Scientist: The target is a DUF3892 domain-containing protein from Caulobacterales.

Target sequence: MTKRAEITWIAQNGRHSTYERITHVGGASPKPWALTIKEAIKLLDGGKWRFFVVRDEVEVKIEALTSRTGARYLKTANDRNEPHELLTLPANPEFEAETAASA

Starting nanobody, numbered sequentially along the chain: QWQLVESGGGLVQAGGSLRLSCTASGFTISNAFVGWYRQTAGNEREWVAWILEGGFSGYADSVKGRFTISRDNAKNTVYLQMNSLKPEDTAVYYCAAMTLLSSLTGDNIYWGQGTPVTVSS

A model of the two together, with the target as the first chain:
């Protein structure tokens, strides 16, 4: 049975290319969760998990792709290549804690 | 053997503050996804706050702006600073450590024993 989770926020590093800018994804249901982009891709590739976003009350599935340079990344099914829709998701305001201060 | 020990709970008047501590042994807390949860009688454990690798933290809406999670890697300890406490914050507070993967899957979560917090009006 394939498990499903809604992505509702992202974390990003603006110093990275558009394809690598997203560092984490997360959601709130059924309980709050977070994953690195690498872990999310690993779950997708494993076939036991699916991710989606909700746009205008419609579920849009998340796909893992490989860029021309070989980088693995996530996008919604509505995007052709660049992860435009994912990049419009809010940063979770509660995850604004300074990353450098924790290092 | 991996263990988590919570401390810092107690009785406090509304508007007061408490600082909870969660100290790990048997593993390095900086490599873990660590969360605070709370539970009232007859209810499931409710997520309160998480701290991630890289310093990202998150909070439930009910505690945002009042609670702060932080980590002291030298002491292998995660803290929950609870300010402006309300009677509805009364619960047993649990610390949990897991991999990021476990935060989604729910498997292989390591729980502390819990520390009771009572907020009187």
């Amino acid at each position: 049975m394939t498990k499903r989770a809604e992505i509702t926020w992202i974390a990003q590093n603006g110093r990275h290319s558009t394809y690598e800018r997203i560092t984490h994804v997360g959601g709130a249901s059924p309980k709050p969760w977070a994953l690195t982009i690498k872990e999310a891709i690993k779950l997708l590739d494993g076939g036991k998990w699916r991710f989606f976003v909700v746009r205008d009350e419609v579920e849009v599935k998340i796909e893992a792709l490989t860029s021309r340079t070989g980088a693995r990344y996530l996008k919604t099914a509505n995007d052709r290549n660049e992860p435009h829709e994912l990049l419009t998701l809010p940063a979770n305001p509660e995850f604004e804690a300074e990353t450098a201060a924790s290092a | 053997q991996w263990q988590l020990v919570e401390s810092g709970g107690g009785l406090v008047q509304a508007g007061g503050s408490l600082r909870l501590s969660c100290t790990a042994s048997g593993f390095t807390i900086s490599n873990a996804f660590v969360g605070w949860y709370r539970q009232t009688a007859g209810n499931e454990r409710e997520w309160v706050a998480w701290i991630l690798e890289g310093g990202f933290s998150g909070y439930a809406d009910s505690v945002k702006g009042r609670f702060t999670i932080s980590r002291d890697n030298a002491k292998n300890t995660v803290y929950l600073q609870m300010n402006s406490l309300k009677p509805e914050d009364t619960a047993v507070y649990y610390c949990a450590a897991m991999t990021l993967l476990s935060s989604l899957t729910g498997d292989n979560i390591y729980w502390g024993q819990g520390t009771p917090v009572t907020v009187s009006s």

All structures and binding outcomes here are computed predictions, not measurements.

Does G55F/S57I/L100H/S103V disrupt the binder's association with the target?

Colleague: Yes, predicted association is poorer. The mutations add hydrophobic bulk to CDR2, while CDR3 trades a leucine for a polar ring and loses a hydroxyl. Neither this variant nor the start docks reliably, so contacts cannot explain the difference. The start remains the working design.

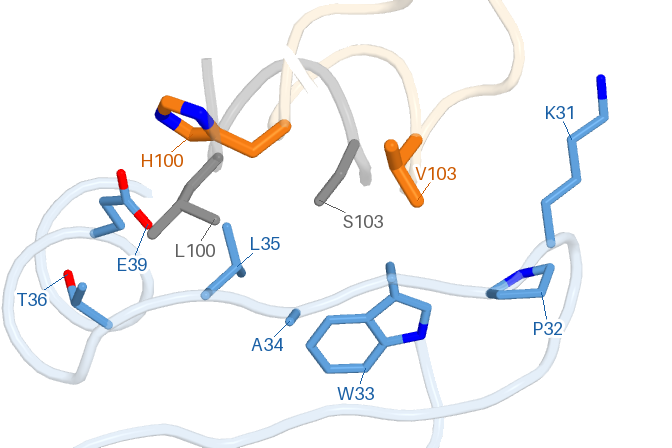
L100H and S103V near target W33, A34 and L35, with old side chains in gray, new ones in orange and target residues in blue. Throughout, dashed lines are the polar contacts of just the one model drawn; the text follows the consensus of the predictions, so the two can differ.

Scientist: Is S30R favourable or unfavourable for binding?

Colleague: Favourable, by prediction, and it enters the working design. The binder now has a defined placement on the target. Yet the long, positively charged arginine in CDR1 makes no consistent contact there, so no direct interaction accounts for the gain.

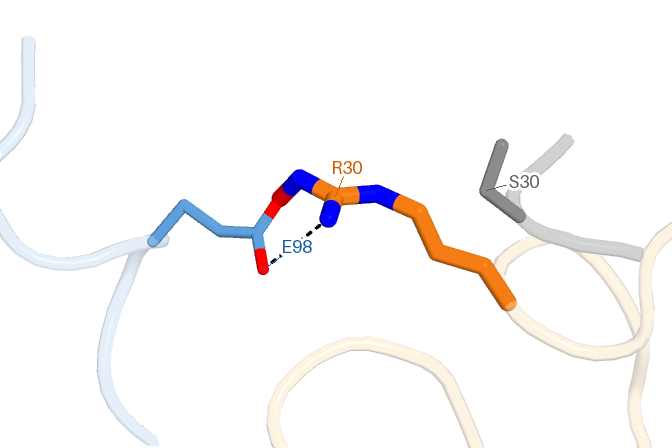
S30R, shown with target E98.

Scientist: What does F56G do to the strength of the complex?

Colleague: It weakens the modelled complex. Binder F56, in CDR2, rests against target F95. Glycine removes the ring and loosens the backbone, and the binder's placement becomes uncertain, which suggests that the aromatic contact helps anchor this loop.

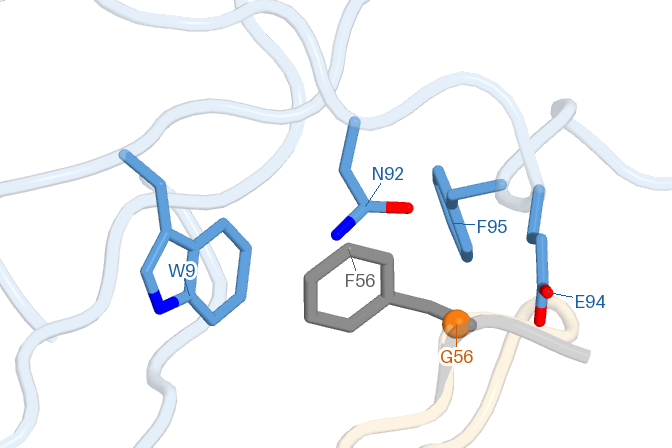
F56G laid onto the earlier design's pose, with target W9, N92 and F95.

Scientist: Does F33Y/G55P/L101W/S103H disrupt association?

Colleague: Yes, severely, in the prediction. In the working design's CDR3, L101 lies against L43 on a target helix, and S103 hydrogen-bonds to the backbone of target A34. Binder F33 in CDR1 and G55 in CDR2 have no lasting contacts. The variant has no dependable binding mode. Large rings may crowd the CDR3 contacts, but the four mutations cannot be judged separately.

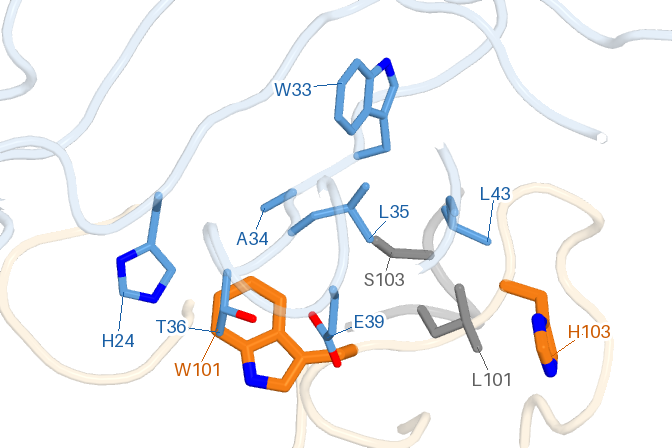
L101W and S103H laid onto the earlier design's pose, with target A34, L35 and L43.

Scientist: Is L101F alone favourable or unfavourable?

Colleague: Unfavourable for predicted binding. Leucine meets target L43, whereas with phenylalanine the binder cannot be placed with confidence. Both are hydrophobic, so shape probably matters, with a branched side chain fitting beside the helix better than a flat ring.

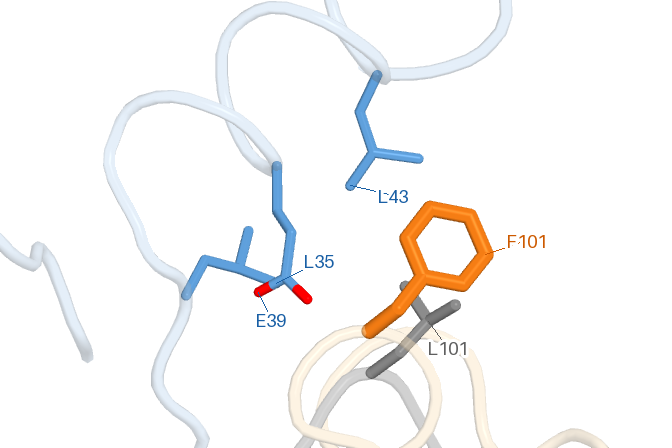
L101F beside target L35, E39 and L43.

Scientist: What does I29L/E53Y/T99G/N108Y do to the strength of the complex?

Colleague: It is predicted to weaken it greatly. None of the replaced residues, I29 in CDR1, E53 in CDR2, or T99 and N108 in CDR3, consistently touches the target, yet reliable docking is lost. Some may support the loops' shapes, but the contacts leave the cause open.

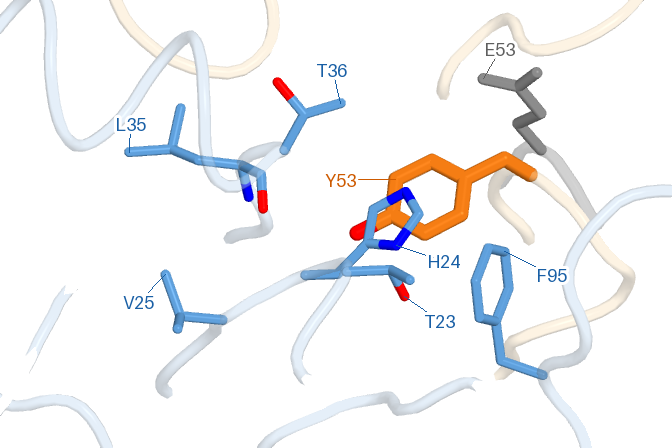
E53Y laid onto the earlier design's pose, with target H24, L35 and F95.

Scientist: Does G55R disrupt the binder's association with the target?

Colleague: No, modelled association is strongly promoted, and G55R joins S30R in the working design. The CDR2 glycine has no regular partner, and the arginine only grazes target N92 and F95. Elsewhere, binder F33 gains packing with target P32 and W33, and binder L100 with target A34. Meanwhile binder W50 loses its packing with target A34, and binder L52 with target F95. The benefit may come from this rearrangement more than from the arginine's own contacts.

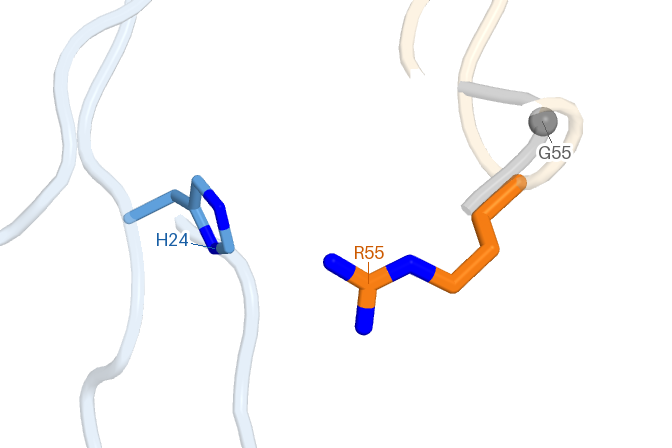
G55R, shown with target H24.

Scientist: Is F56Q favourable or unfavourable for binding?

Colleague: Highly unfavourable, as computed. Binder F56 now sits against target W9 and A11, on a strand, and N92, in a loop. Flexible, polar glutamine is probably a poor cover for this largely nonpolar patch, and the variant finds no clear placement.

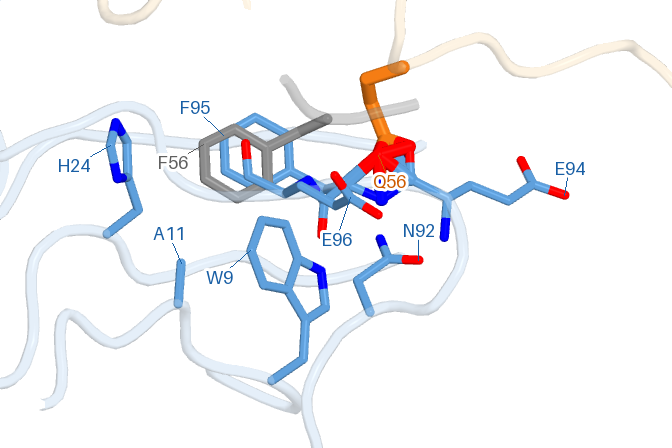
F56Q among target W9, A11, N92 and F95.

Scientist: And what does F56N do to the complex?

Colleague: It sharply lowers the predicted strength. The binder shifts, and asparagine lies against target F95 instead of W9, A11 and N92. Binder F33 also loses its packing with target W33 and A34, so position 56 seems to influence how CDR1 sits too.

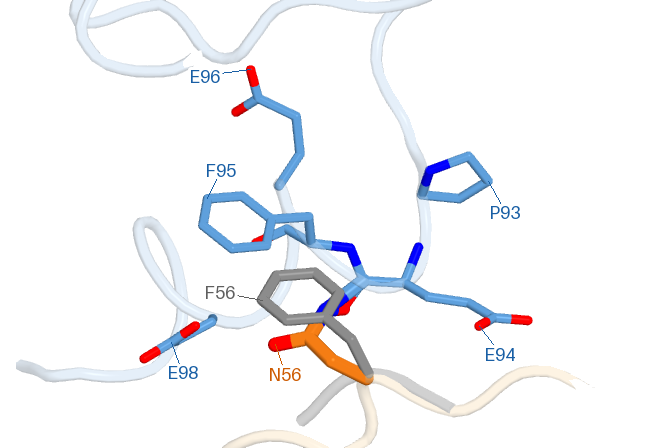
F56N with the old binder laid onto the new pose, near target E94, F95 and E96.

Scientist: Does F56Y disrupt association?

Colleague: Yes, predicted association is badly disrupted. Tyrosine keeps contact with target W9 and N92, loses A11, and picks up P32 and F95. Accommodating its extra hydroxyl may move the ring away from A11, although the contacts alone hardly explain so large a drop.

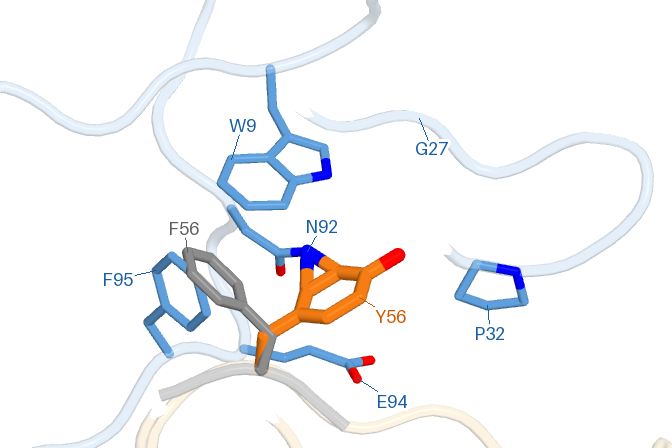
F56Y with the old binder laid onto the new pose, near target W9, P32, N92 and F95.

Scientist: Would you call G58Y favourable or unfavourable?

Colleague: Very unfavourable for expected binding. Binder G58, in CDR2, just brushes target N92 and E94, and with tyrosine there no trustworthy arrangement emerges. Having no side chain may be what lets this part of the binder approach the target loop.

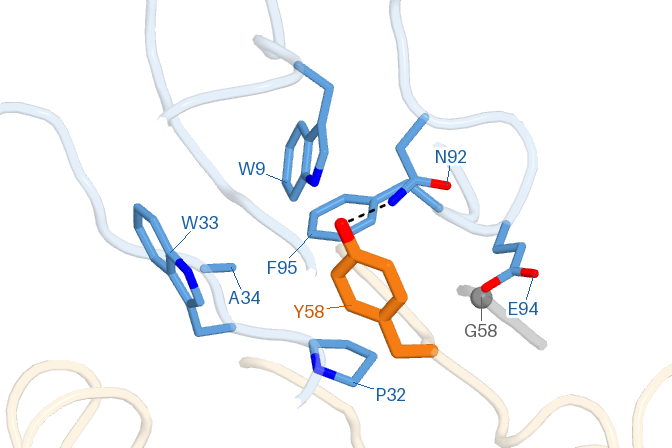
G58Y near target W9, N92 and E94.

Scientist: What does L100N do to the strength of the complex?

Colleague: It weakens the predicted complex considerably. Binder L100, in CDR3, nestles against the target strand at A34 and L35. With asparagine the binder docks differently, and this residue only skims target E96. The two side chains are similar in size, which points to the loss of hydrophobic character.

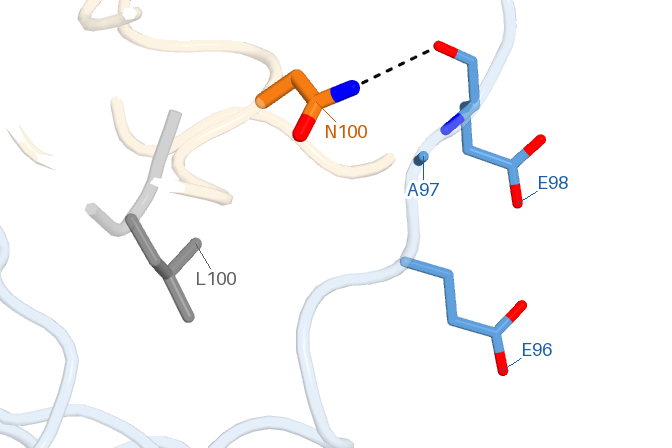
L100N with the old binder laid onto the new pose, near target E96, A97 and E98.

Scientist: Does W50V disrupt association?

Colleague: Yes, in the model it does. Binder W50, in CDR2, spans target W9 and P32, while valine holds neither, presumably because it lacks tryptophan's reach and broad face. Binder F33 also loses its packing against target A34.

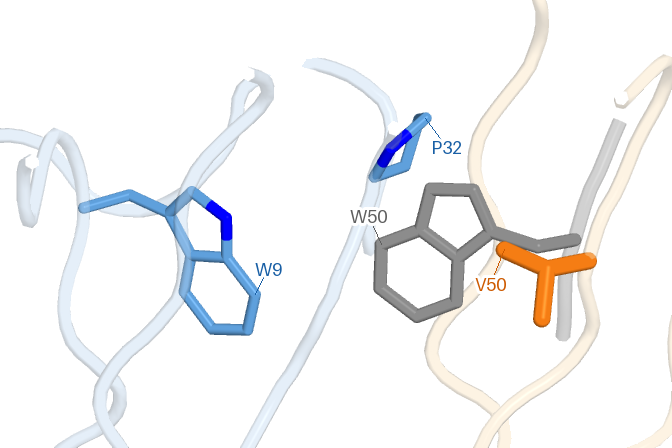
W50V beside target W9 and P32.

Scientist: Is L52I/R55G/F56Y/S57G favourable or unfavourable?

Colleague: Favourable in the prediction, and this CDR2 variant becomes the working design, with S30R retained. Binder I52, like the leucine, lightly touches target H24 and A34. The restored G55 grazes target F95, E96 and A97, where arginine grazes N92 and F95. Binder Y56 keeps the phenylalanine's packing with target A11 and N92, though not W9, and G57 preserves serine's backbone hydrogen bond to target N92. Binder I51 gains contact with target F95.

Since F56Y alone is harmful, its neighbours evidently matter. The two glycines may let the loop seat tyrosine against target A11, but no single mutation can take the credit.

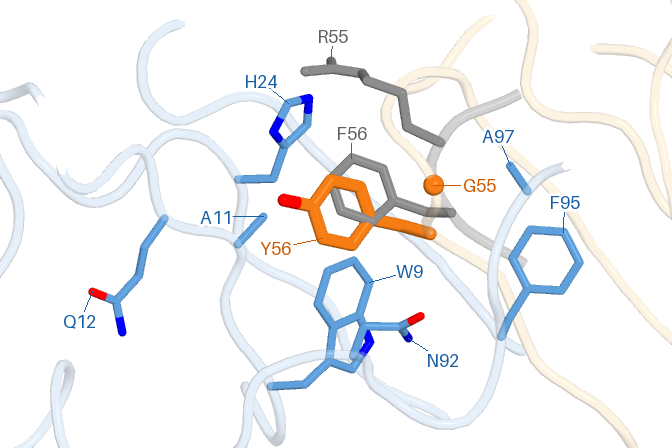
F56Y and R55G with target W9, A11, N92, F95 and A97.

Scientist: What does W50G do to the strength of the complex?

Colleague: It is expected to weaken it greatly. Binder W50 now covers target W9, P32 and A34, whereas glycine makes only glancing contact with target F95. Binder Y56 picks up target W9 and F95, while binder I51 loses its hold on that phenylalanine. Together with W50V, this suggests that small residues cannot fill the tryptophan's space.

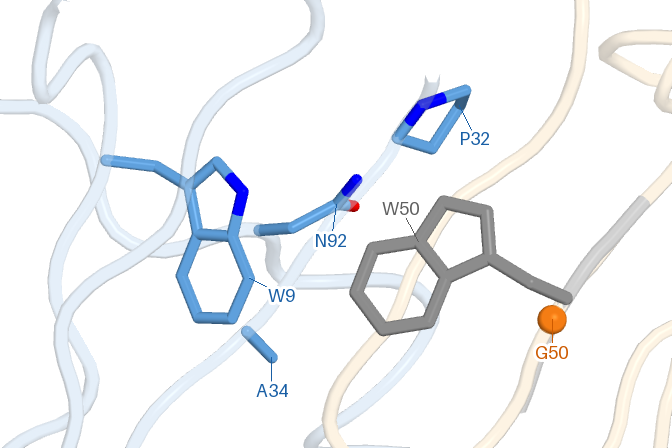
W50G near target W9, P32 and A34.

Scientist: Does G57E disrupt association?

Colleague: Yes, computed association suffers heavily. Binder G57 makes a backbone hydrogen bond to target N92, and with glutamate the docking becomes uncertain. Serine supports that bond too, so glycine is not essential to it. Glutamate may be too large, or its charge may be unwelcome near the acidic target residues E94, E96 and E98.

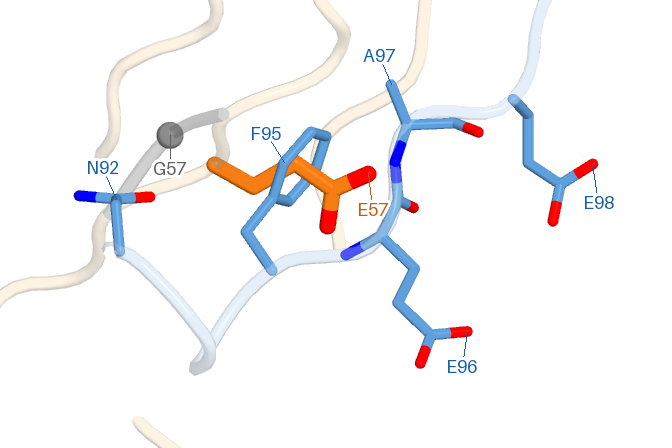
G57E laid onto the earlier design's pose, with target N92, F95, E96 and E98.

Scientist: Is Y56H favourable or unfavourable for binding?

Colleague: Strongly unfavourable, by prediction. Histidine stays against target A11 but gives up tyrosine's packing with N92, while binder I52 settles against target H24. The smaller, more polar ring apparently cannot bridge the target's strand and loop. Every single mutation tried here since G55R fails to hold target A11 and N92 together.

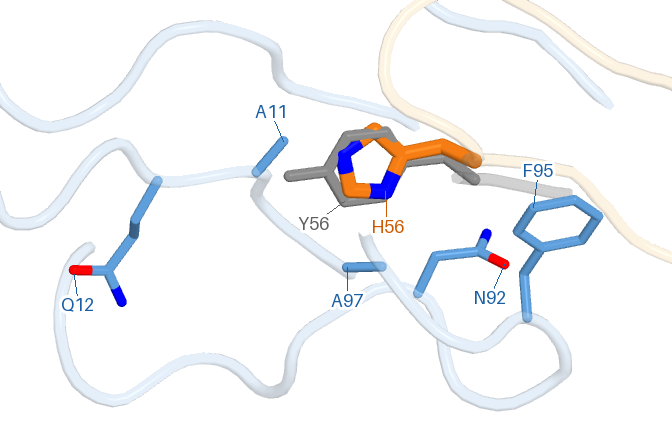
Y56H beside target A11, Q12 and N92.

Scientist: What does F33E/G57R/Y59K/L104Y do to the complex?

Colleague: It leaves the modelled complex much weaker. In the working design, F33 of CDR1 lies across target P32, W33 and A34. In CDR2, G57 bonds to target N92 and Y59 meets target F95. In CDR3, L104 tucks among target W33, L35, W49 and F51. The variant has no settled placement. Adding charges and a bulky ring to this mostly nonpolar interface is plausibly costly, though each mutation's share is unknown.

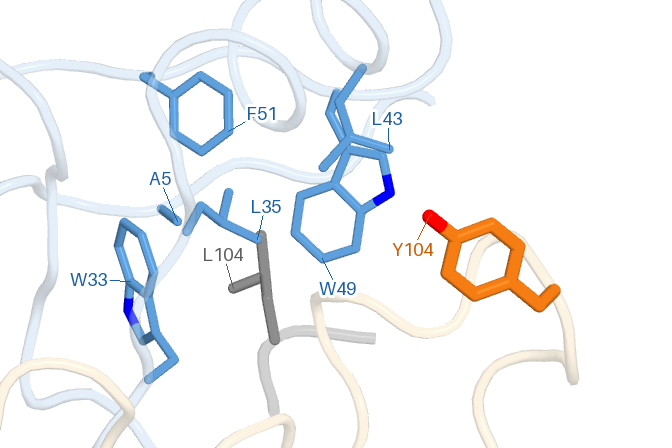
L104Y laid onto the earlier design's pose, among target W33, L35, W49 and F51.

Scientist: Does I52V/G57D/G58A/L100N disrupt association?

Colleague: Yes, the predicted disruption is large. Beforehand, binder I52 brushes target H24 and A34, G57 bonds to target N92, G58 skims target F95, and L100 rests on target L35. Afterwards the binder cannot be positioned reliably. L100N is harmful alone in an earlier design and G57D resembles G57E, so both are suspects, but this variant isolates neither.

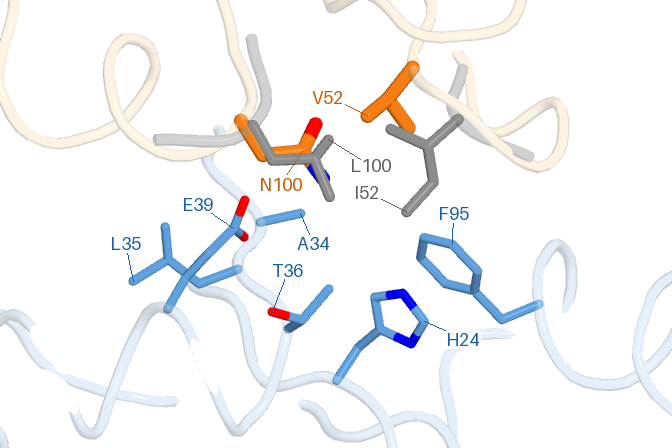
L100N and I52V near target H24, A34 and L35.

Scientist: Which design is best overall?

Colleague: The one produced by L52I/R55G/F56Y/S57G. It differs from the start by S30R/L52I/F56Y/S57G, since position 55 is glycine again. Its predicted binding is far better than the start's, and its interface is modelled with confidence.

Its sequence: QWQLVESGGGLVQAGGSLRLSCTASGFTIRNAFVGWYRQTAGNEREWVAWIIEGGYGGYADSVKGRFTISRDNAKNTVYLQMNSLKPEDTAVYYCAAMTLLSSLTGDNIYWGQGTPVTVSS

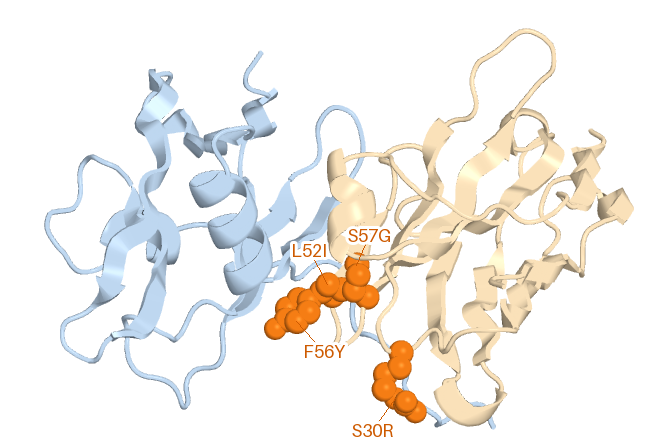
The whole final complex, with the target in pale blue, the binder in pale orange and side chains that differ from the start as orange spheres.

Scientist: So what does this target want from a binder?

Colleague: The predictions favour a mostly hydrophobic surface, with aromatic rings over the target's W9 and its P32 to A34 stretch. Binder F33 and W50 supply these, helped by framework W47 against target P32.

In CDR3 they favour leucines: L100 on target L35, L101 on target L43, and L104 among target W33, L35, W49 and F51. Binder S103 lies against target W33 and hydrogen-bonds to the A34 backbone, while binder T105 meets target W49.

In CDR2 they favour a ring at position 56 that reaches both target A11 and N92, either phenylalanine or, with the accompanying loop mutations, tyrosine. Small residues suit binder positions 57 and 58, where the backbone of 57 bonds to target N92. Binder I51, Y59 and framework I69 gather around target F95.

Single mutations support the preferences at binder positions 50, 56, 57, 58, 100 and 101, while the others rest on modelled contacts or combined mutations. Arginine at binder position 30 also helps, for no evident structural reason. The predictions argue against shrinking the binder's W50, putting glycine, an amide or histidine at 56, glutamate at 57 or a large ring at 58, making L100 polar, or making L101 aromatic.